# Designing an antibody against a mycobacterial ANTAR domain protein

The target, an ANTAR domain-containing protein from Mycobacteriaceae: MVLSLLTGSDGPVSSSLSARSLDIAKGVLIVLRGCDAAAAFDELVAASRRHRLPIFTLADALVAVAAGGTRRAAHLSAQVARAVEQEWGPLLAPRGATDTGDGLAE

The starting antibody Fv: VH: QVQLVESGPGLVQPSQSLSITCTVSGFSLTSYNVHWVRQSPGKGLEWLGVITSDGEKFYNAAFISRLSITKDNSKSQVFFKMNSLQPNDTAVYYCDRASGTLEVLAYWGQGTLVTVSA VL: DVLMTQSPLSLPVSLGDQASISCRSSQTDLDLESLLFLEWYLQKPGQSPKLLIYKASNRAYGVPDRFSGSGSGTDFTLKISRVEAEDLGVYYCFQDLYDQDTFGGGTKLEIK

The predicted pose of the binder on its target:
Amino acid sequence: MVLSLLTGSDGPVSSSLSARSLDIAKGVLIVLRGCDAAAAFDELVAASRRHRLPIFTLADALVAVAAGGTRRAAHLSAQVARAVEQEWGPLLAPRGATDTGDGLAE
Amino acid sequence: QVQLVESGPGLVQPSQSLSITCTVSGFSLTSYNVHWVRQSPGKGLEWLGVITSDGEKFYNAAFISRLSITKDNSKSQVFFKMNSLQPNDTAVYYCDRASGTLEVLAYWGQGTLVTVSA
Amino acid sequence: DVLMTQSPLSLPVSLGDQASISCRSSQTDLDLESLLFLEWYLQKPGQSPKLLIYKASNRAYGVPDRFSGSGSGTDFTLKISRVEAEDLGVYYCFQDLYDQDTFGGGTKLEIK
Repeated sequence: MVLSLLTGSDGPVSSSLSARSLDIAKGVLIVLRGCDAAAAFDELVAASRRHRLPIFTLADALVAVAAGGTRRAAHLSAQVARAVEQEWGPLLAPRGATDTGDGLAE
Repeated sequence: QVQLVESGPGLVQPSQSLSITCTVSGFSLTSYNVHWVRQSPGKGLEWLGVITSDGEKFYNAAFISRLSITKDNSKSQVFFKMNSLQPNDTAVYYCDRASGTLEVLAYWGQGTLVTVSA
Repeated sequence: DVLMTQSPLSLPVSLGDQASISCRSSQTDLDLESLLFLEWYLQKPGQSPKLLIYKASNRAYGVPDRFSGSGSGTDFTLKISRVEAEDLGVYYCFQDLYDQDTFGGGTKLEIK
């Protein structure tokens, strides 16, 4: 699912774009949590295991919600949207999801 | 203190259904997933399925046609049902709470032995 | 489906020996970081299984440092530097990736 959303096709480019989505999601978490990259990855893996969703699906969904709020996330399945809300909703909700720059707060 | 206790029938006749109740304490079923694992002499440990904190269920493909996991959050109970038991379903059945950090199976019940008679 | 292949199936040892147990995952289509999420469990006679190692190489709380896990890609190893009587039992590897939860077949560590 994530690969088709990123590329619309197949092959080596699909793998590369999936890795980029995961890296961007780690970056989002680093800013929101103030953690390092290893901790951000572990959080994504834990969420993937907890909700039984592919890690790339969750990574892509987190990025979509963080970057565009409900508009960018409109195509997410109900299951994926619930998972993102449960895992990261409090971190994202007060800022409208289009401004994640609060990583400098205190 | 996290605790899981399985309660099952002990002996089941062939082709009948198995029902096991996992009673948990020390945590909320709305916050953690509960997994089911069994152990038999022939196959060792086998993962059977999971019910998530939000009530989604996922089953091992080999068991999906005869397995049902449900829960009652307010009673702190998870219910395991498996239909059409055969003698090779004789095993110790465990419920497990996953850890909160990495979803590893850190908390195991004592297990309950279920014997399917010939 | 993902297969977890353990070897050996039985490992007879003398107390004080080194022991080495292998696990291979058939999963190859995730990135390398995801493939490191492998666990080791020990079941001692008469007891429930207990977590020893998570994330391929991290010891769980209370696990002695004579246990070490390693591995990369699809090949993983559990080593015990000096086997003690309390280490006897069956060792299982486990990989839990969202929809592919599989235990290995087990390795019985026993006195020769």

The site is largely helical and rich in positive charge. Target Arg49, Arg50 and loop residue Arg52 meet both antibody chains, while Phe41 and Val45 offer greasy surface to the first light-chain loop. Target Lys26, Asp42 and Arg82 form further salt bridges.

Nothing here is measured: all structures and binding effects are computed predictions. Residues are numbered sequentially along each chain, and each variant is built on and compared with the incumbent, the best design so far.

## Light-chain D31I, E33H and S34V

Would you expect light-chain D31I, E33H and S34V to destabilise the complex? Yes, it is likely destabilised, and the starting design stays.

In CDR-L1, Asp31 and Ser34 only graze the target, but Glu33 pairs with target Lys26 and rests against Phe41. Histidine gives up that negative charge, a plausible cost, though the variant has no reliable pose to confirm it.

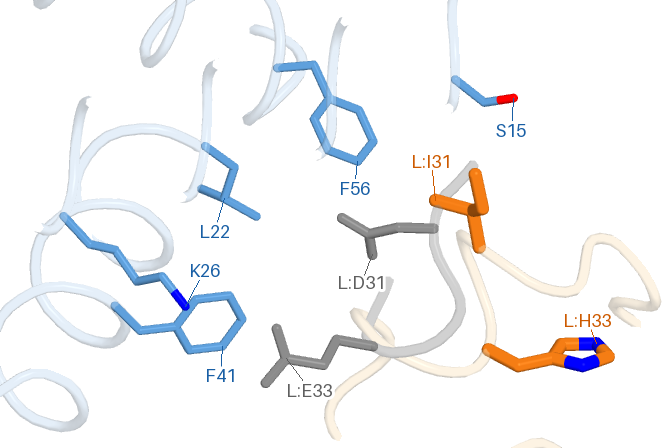
Light-chain D31I and E33H near target Lys26, Phe41 and Phe56, with old side chains gray, new ones orange and target residues blue. Dashes in these pictures mark polar contacts in a single prediction; the description keeps to bonds found in a majority of the models.

## Heavy-chain V104L, light-chain Y98H and D101S

Should we expect heavy-chain V104L with light-chain Y98H and D101S to leave binding intact, or change it? Change it, for the better, the prediction says. This becomes the incumbent.

In CDR-L3, His98 keeps tyrosine's packing on target Arg52, Leu53 and Pro54 without its backbone hydrogen bond, and Ser101 trades a salt bridge to Arg52 for a hydrogen bond. Heavy-chain 104 still just brushes target Arg49. The pose shifts, bringing light-chain Leu32 onto target Phe56 and Leu36 onto Phe41 in place of light-chain Phe37. That repacking may help, but no single substitution can claim it.

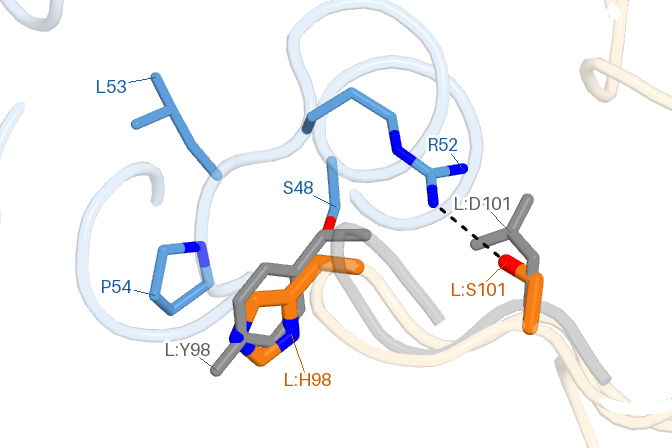
Light-chain Y98H and D101S beside target Arg52, Leu53 and Pro54.

## Heavy-chain N33Q and T52W, light-chain F37Y and S101D

Is binding better after heavy-chain N33Q and T52W with light-chain F37Y and S101D, or not? It is predicted to be far worse.

Heavy-chain Asn33 hydrogen-bonds to the backbone of target Arg50, which Thr52 grazes. Light-chain Phe37 covers target Val45 and Arg49, and Ser101 bonds to Arg52. Every replacement is larger, so crowding is possible, but no dependable pose emerges.

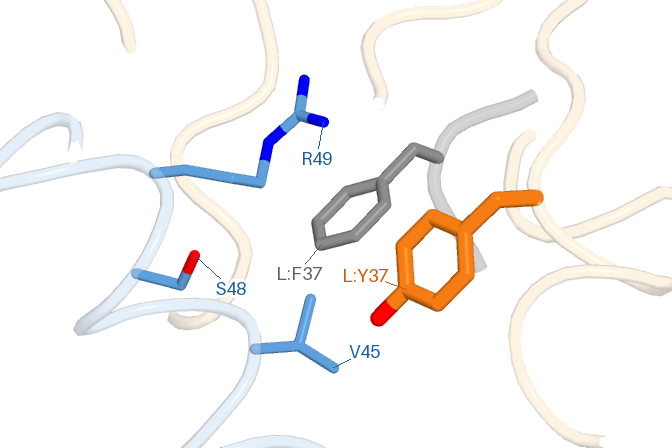
Light-chain F37Y, overlaid on the earlier pose, near target Val45 and Arg49.

## Heavy-chain E103K

Would you expect heavy-chain E103K to destabilise the complex? Yes, it is likely destabilised severely.

Glu103, in CDR-H3, lies against target Arg49 and Arg50 and makes a backbone hydrogen bond to Arg49. Lysine puts a positive charge beside two arginines, which probably explains why the variant finds no convincing pose.

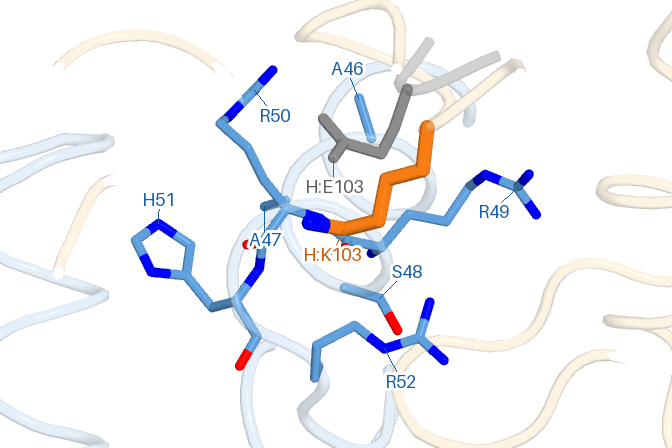
Heavy-chain E103K, overlaid on the earlier pose, near target Arg49 and Arg50.

## Light-chain S101E

Should we expect light-chain S101E to leave binding intact, or change it? Change it, much for the worse, in the model.

Serine's hydrogen bond to target Arg52 gives way to an unresolved pose. Charge alone is a poor explanation, since the original aspartate formed a salt bridge here. Glutamate may simply be too long.

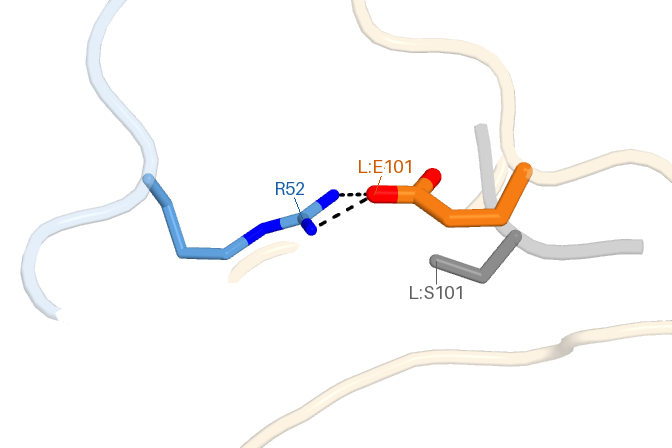
Light-chain S101E beside target Arg52.

## Light-chain S101T

Is binding better after light-chain S101T, or not? Better, yes, by prediction, and this is the new incumbent.

Threonine keeps the hydroxyl and the hydrogen bond to target Arg52. Its extra methyl may steady the loop, though the contacts do not explain the gain.

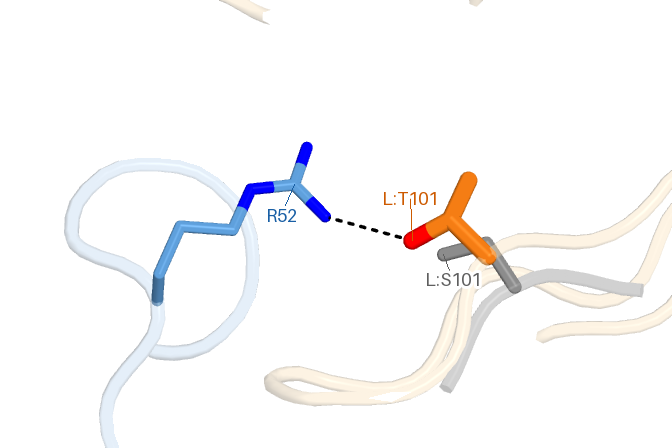
Light-chain S101T beside target Arg52.

## Light-chain L36F

Would you expect light-chain L36F to destabilise the complex? No, stability likely stays about the same, so the incumbent remains.

Leucine touches target Phe41, whereas phenylalanine makes no lasting contact. Meanwhile, heavy-chain Glu103 gains a backbone hydrogen bond to target Arg49. The leucine contact seems dispensable.

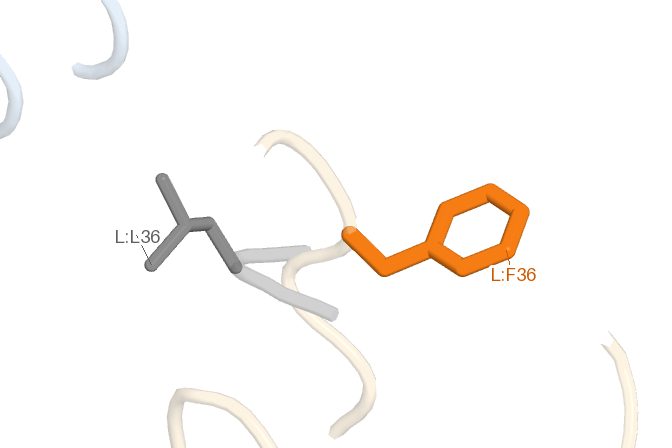
Light-chain L36F, with the old binder overlaid on the new pose and no target residue near enough to draw.

## Heavy-chain E103T

Should we expect heavy-chain E103T to leave binding intact, or change it? Change it, with a large predicted loss.

In this incumbent, Glu103 packs against target Arg49 and Arg50 and forms a salt bridge with Arg50. Short, neutral threonine yields no trustworthy pose. Avoiding repulsion is apparently not enough: glutamate's charge or reach seems to matter.

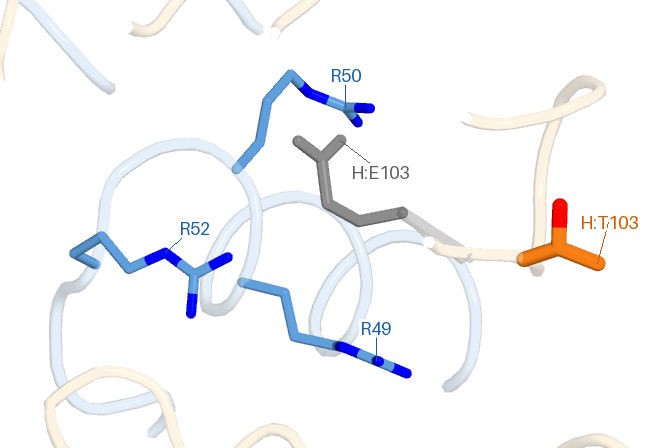
Heavy-chain E103T, overlaid on the earlier pose, near target Arg49, Arg50 and Arg52.

## Heavy-chain K57T, A98E and L102P

Is binding better after heavy-chain K57T, A98E and L102P, or not? It is predicted to be worse.

Position 57 stays off the target, and Glu98 only grazes target Arg49 and Arg50. Pro102 preserves leucine's packing on target Asp42 and Val45 and its backbone bond to Arg49. The light chain gains contacts with target Ile55 and Val45, but heavy-chain Glu103 loses its packing on Arg49. Proline may distort CDR-H3, though the cause is not isolated.

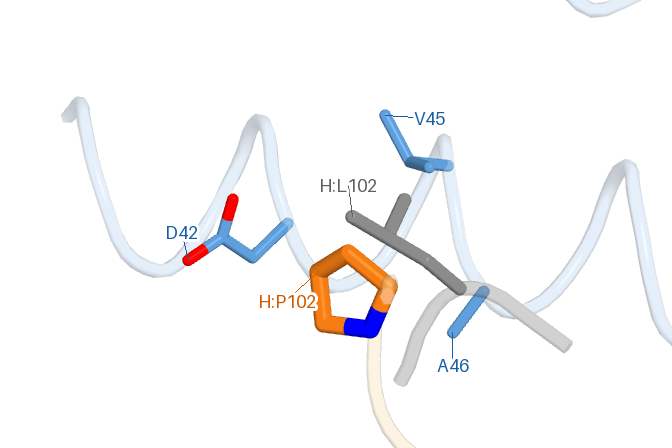
Heavy-chain L102P near target Asp42, Val45 and Ala46, with the old binder overlaid on the new pose.

## Heavy-chain G100N, light-chain L32V and K55Y

Would you expect heavy-chain G100N with light-chain L32V and K55Y to destabilise the complex? Yes, very substantially, it seems from the model.

Heavy-chain Gly100 makes a backbone bond to target Arg50, and light-chain Lys55 pairs with target Asp42; light-chain Leu32 now has no steady contact. Adding a side chain to glycine or removing lysine's charge could each hurt, and the pose is too uncertain to choose.

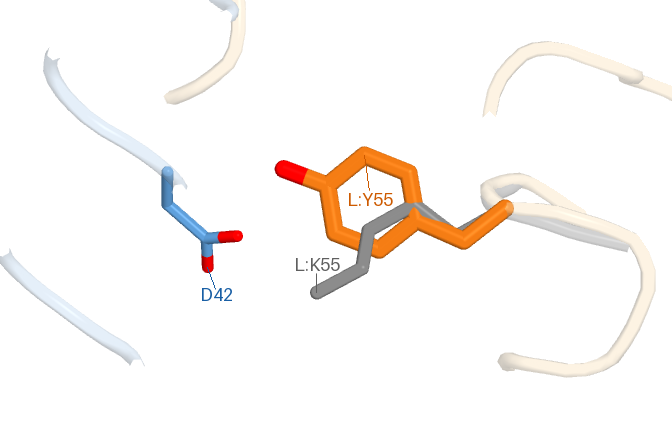
Light-chain K55Y, overlaid on the earlier pose, beside target Asp42.

## Heavy-chain E56D, F58Y, L102V and E103R

Should we expect heavy-chain E56D, F58Y, L102V and E103R to leave binding intact, or change it? Change it, far for the worse, by computation.

Glu56 pairs with target Arg82, Phe58 rests on Arg52, and Leu102 on Asp42 and Val45. With no credible new pose, suspicion falls on heavy-chain Arg103, which turns the salt bridge with target Arg50 into a meeting of like charges.

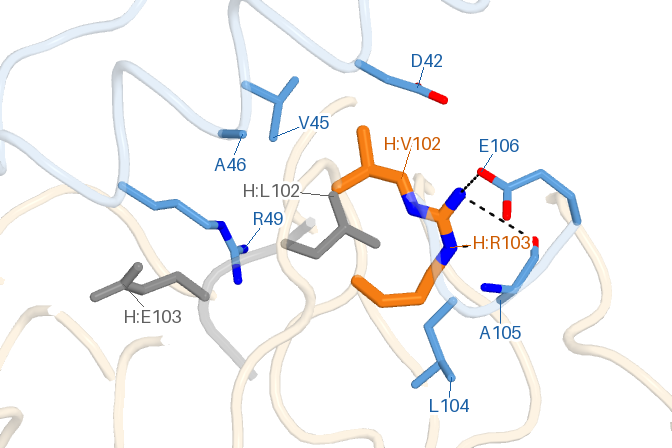
Heavy-chain L102V and E103R near target Asp42, Val45 and Arg49.

## Heavy-chain E56D, F58Y, A98E and A106V

Is binding better after heavy-chain E56D, F58Y, A98E and A106V, or not? Better, yes, as modelled, and all four carry forward.

In CDR-H2, Asp56 keeps the bridge to target Arg82, while Tyr58 stays on Arg52 and adds a hydrogen bond to Gln79. Glu98 reaches target Arg52 for a salt bridge that alanine cannot make; Val106 remains off the target.

As the pose shifts, light-chain Leu30 meets target Phe56 and light-chain Phe37 gains Phe41 and Asp42. Light-chain Leu36 leaves target Phe41, and light-chain His98 leaves Arg52 and Leu53. The credit belongs to the set, especially as A98E also appears in a poorer variant.

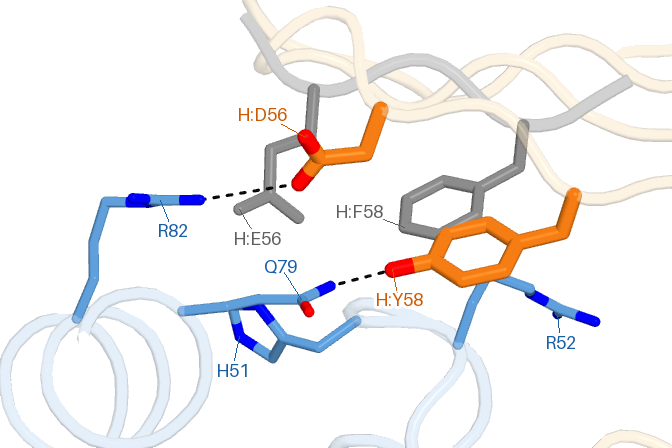
Heavy-chain F58Y and E56D near target Arg52, Gln79 and Arg82.

## Heavy-chain N33K and Y58S, light-chain E39Y

Would you expect heavy-chain N33K and Y58S with light-chain E39Y to destabilise the complex? Yes, it is likely destabilised greatly.

Heavy-chain Asn33, bonded to target Arg50's backbone, becomes positive. Ser58 lacks the ring that covers target Arg52 and reaches Gln79, and light-chain Tyr39 lacks the charge that pairs with Arg49. Any of these could explain the absence of a settled pose.

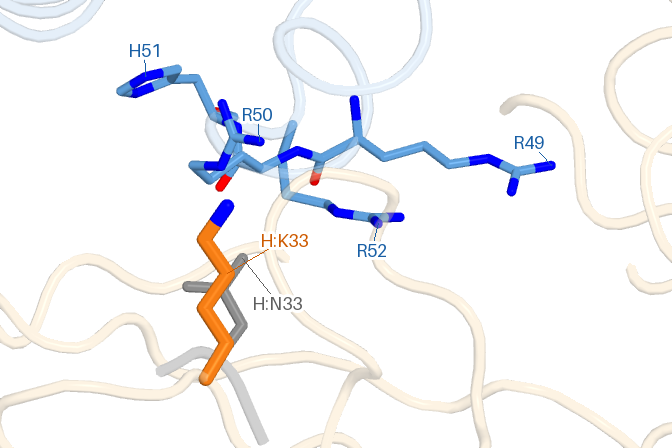
Heavy-chain N33K, overlaid on the earlier pose, near target Arg49, Arg50 and Arg52.

## Heavy-chain L102P and E103I, light-chain L30N

Should we expect heavy-chain L102P and E103I with light-chain L30N to leave binding intact, or change it? Change it, and the predicted drop is large.

Heavy-chain Ile103 touches target Ala46 and Arg49 but cannot bridge to Arg50. Pro102 loses leucine's contacts with target Asp42 and Arg49, and light-chain Asn30 leaves Phe56. In the shifted pose, the bridges from heavy-chain Glu98 to target Arg52 and light-chain Glu33 to Lys26 vanish too. New light-chain contacts with target Ile55 and Phe41 apparently cannot compensate.

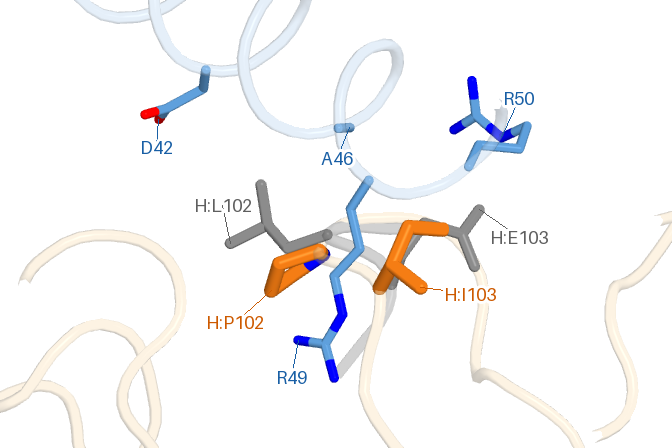
Heavy-chain E103I and L102P near target Asp42, Ala46, Arg49 and Arg50.

## Heavy-chain Y58H and E103P, light-chain E39Y and D96L

Is binding better after heavy-chain Y58H and E103P with light-chain E39Y and D96L, or not? It is computed to be much worse.

Heavy-chain Glu103 and light-chain Glu39 and Asp96 together neutralise target Arg49, Arg50 and Arg52. Stripping these acids probably outweighs changing heavy-chain Tyr58's ring against target Arg52 and Gln79, although no reliable pose is available.

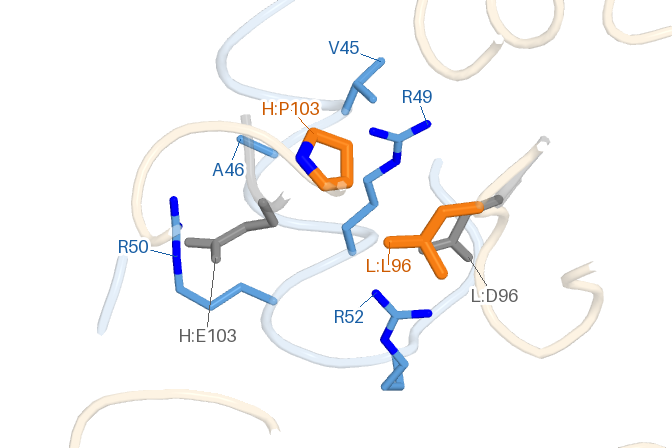
Heavy-chain E103P and light-chain D96L, overlaid on the earlier pose, near target Arg49, Arg50 and Arg52.

## Heavy-chain D56Y, Y58F and E98K, light-chain T101N

Would you expect heavy-chain D56Y, Y58F and E98K with light-chain T101N to destabilise the complex? Yes, it is likely destabilised.

On the heavy chain, Tyr56 trades the bridge to target Arg82 for packing on Gln79, and Phe58 loses the bond to Gln79. Lys98 gives up the Arg52 bridge and sits near positive Arg49. In the shifted pose, light-chain Leu30 leaves target Phe56. Light-chain Asn101 bonds to target Arg52, which threonine now only grazes, and light-chain His98 regains Arg52 and Leu53, but the lost charge pairs seem to count for more.

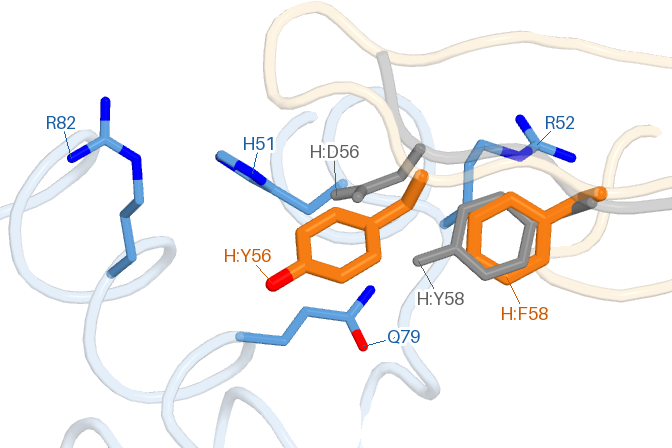
Heavy-chain Y58F and D56Y near target Arg52, Gln79 and Arg82.

## The resulting design

The best design overall: VH: QVQLVESGPGLVQPSQSLSITCTVSGFSLTSYNVHWVRQSPGKGLEWLGVITSDGDKYYNAAFISRLSITKDNSKSQVFFKMNSLQPNDTAVYYCDRESGTLELLVYWGQGTLVTVSA VL: DVLMTQSPLSLPVSLGDQASISCRSSQTDLDLESLLFLEWYLQKPGQSPKLLIYKASNRAYGVPDRFSGSGSGTDFTLKISRVEAEDLGVYYCFQDLHDQTTFGGGTKLEIK

It carries heavy-chain E56D, F58Y, A98E, V104L and A106V, and light-chain Y98H and D101T. Its predicted binding is far better than the starting design's, with moderate confidence in the interface.

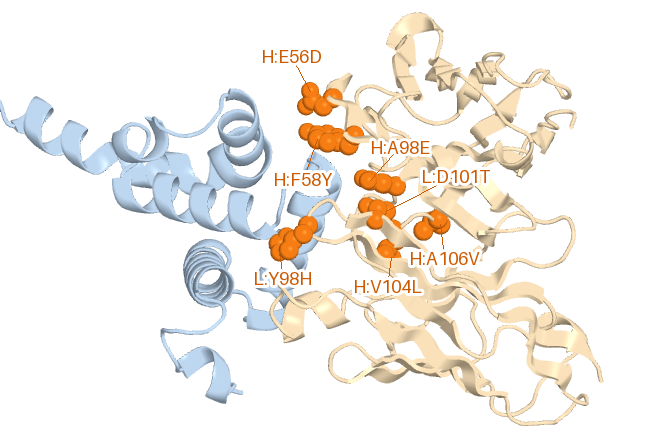
The final complex, with the target pale blue, the binder pale orange and the changed side chains as orange spheres.

## What this target wants

The predictions favor acids around target Arg49, Arg50 and Arg52: heavy-chain Glu98 and Glu103, and light-chain Glu39 and Asp96. The evidence is clearest for Glu103, where even lone substitutions fare very poorly. Farther out, heavy-chain Asp54 and Asp56 pair with target Arg82, light-chain Glu33 with Lys26, and light-chain Lys55 with Asp42.

The favored design also keeps heavy-chain Asn33 at target Arg50's backbone, Tyr58 between Arg52 and Gln79, and Leu102 against Asp42. Light-chain Leu30, Phe37 and His98 supply packing on the target's Phe41, Val45 and Pro54 to Phe56. Light-chain 101 does best with a compact hydroxyl side chain, threonine.

The predictions argue against positive charge beside the target's arginines, against exchanging salt bridges for greasy contacts, and against glutamate at light-chain 101.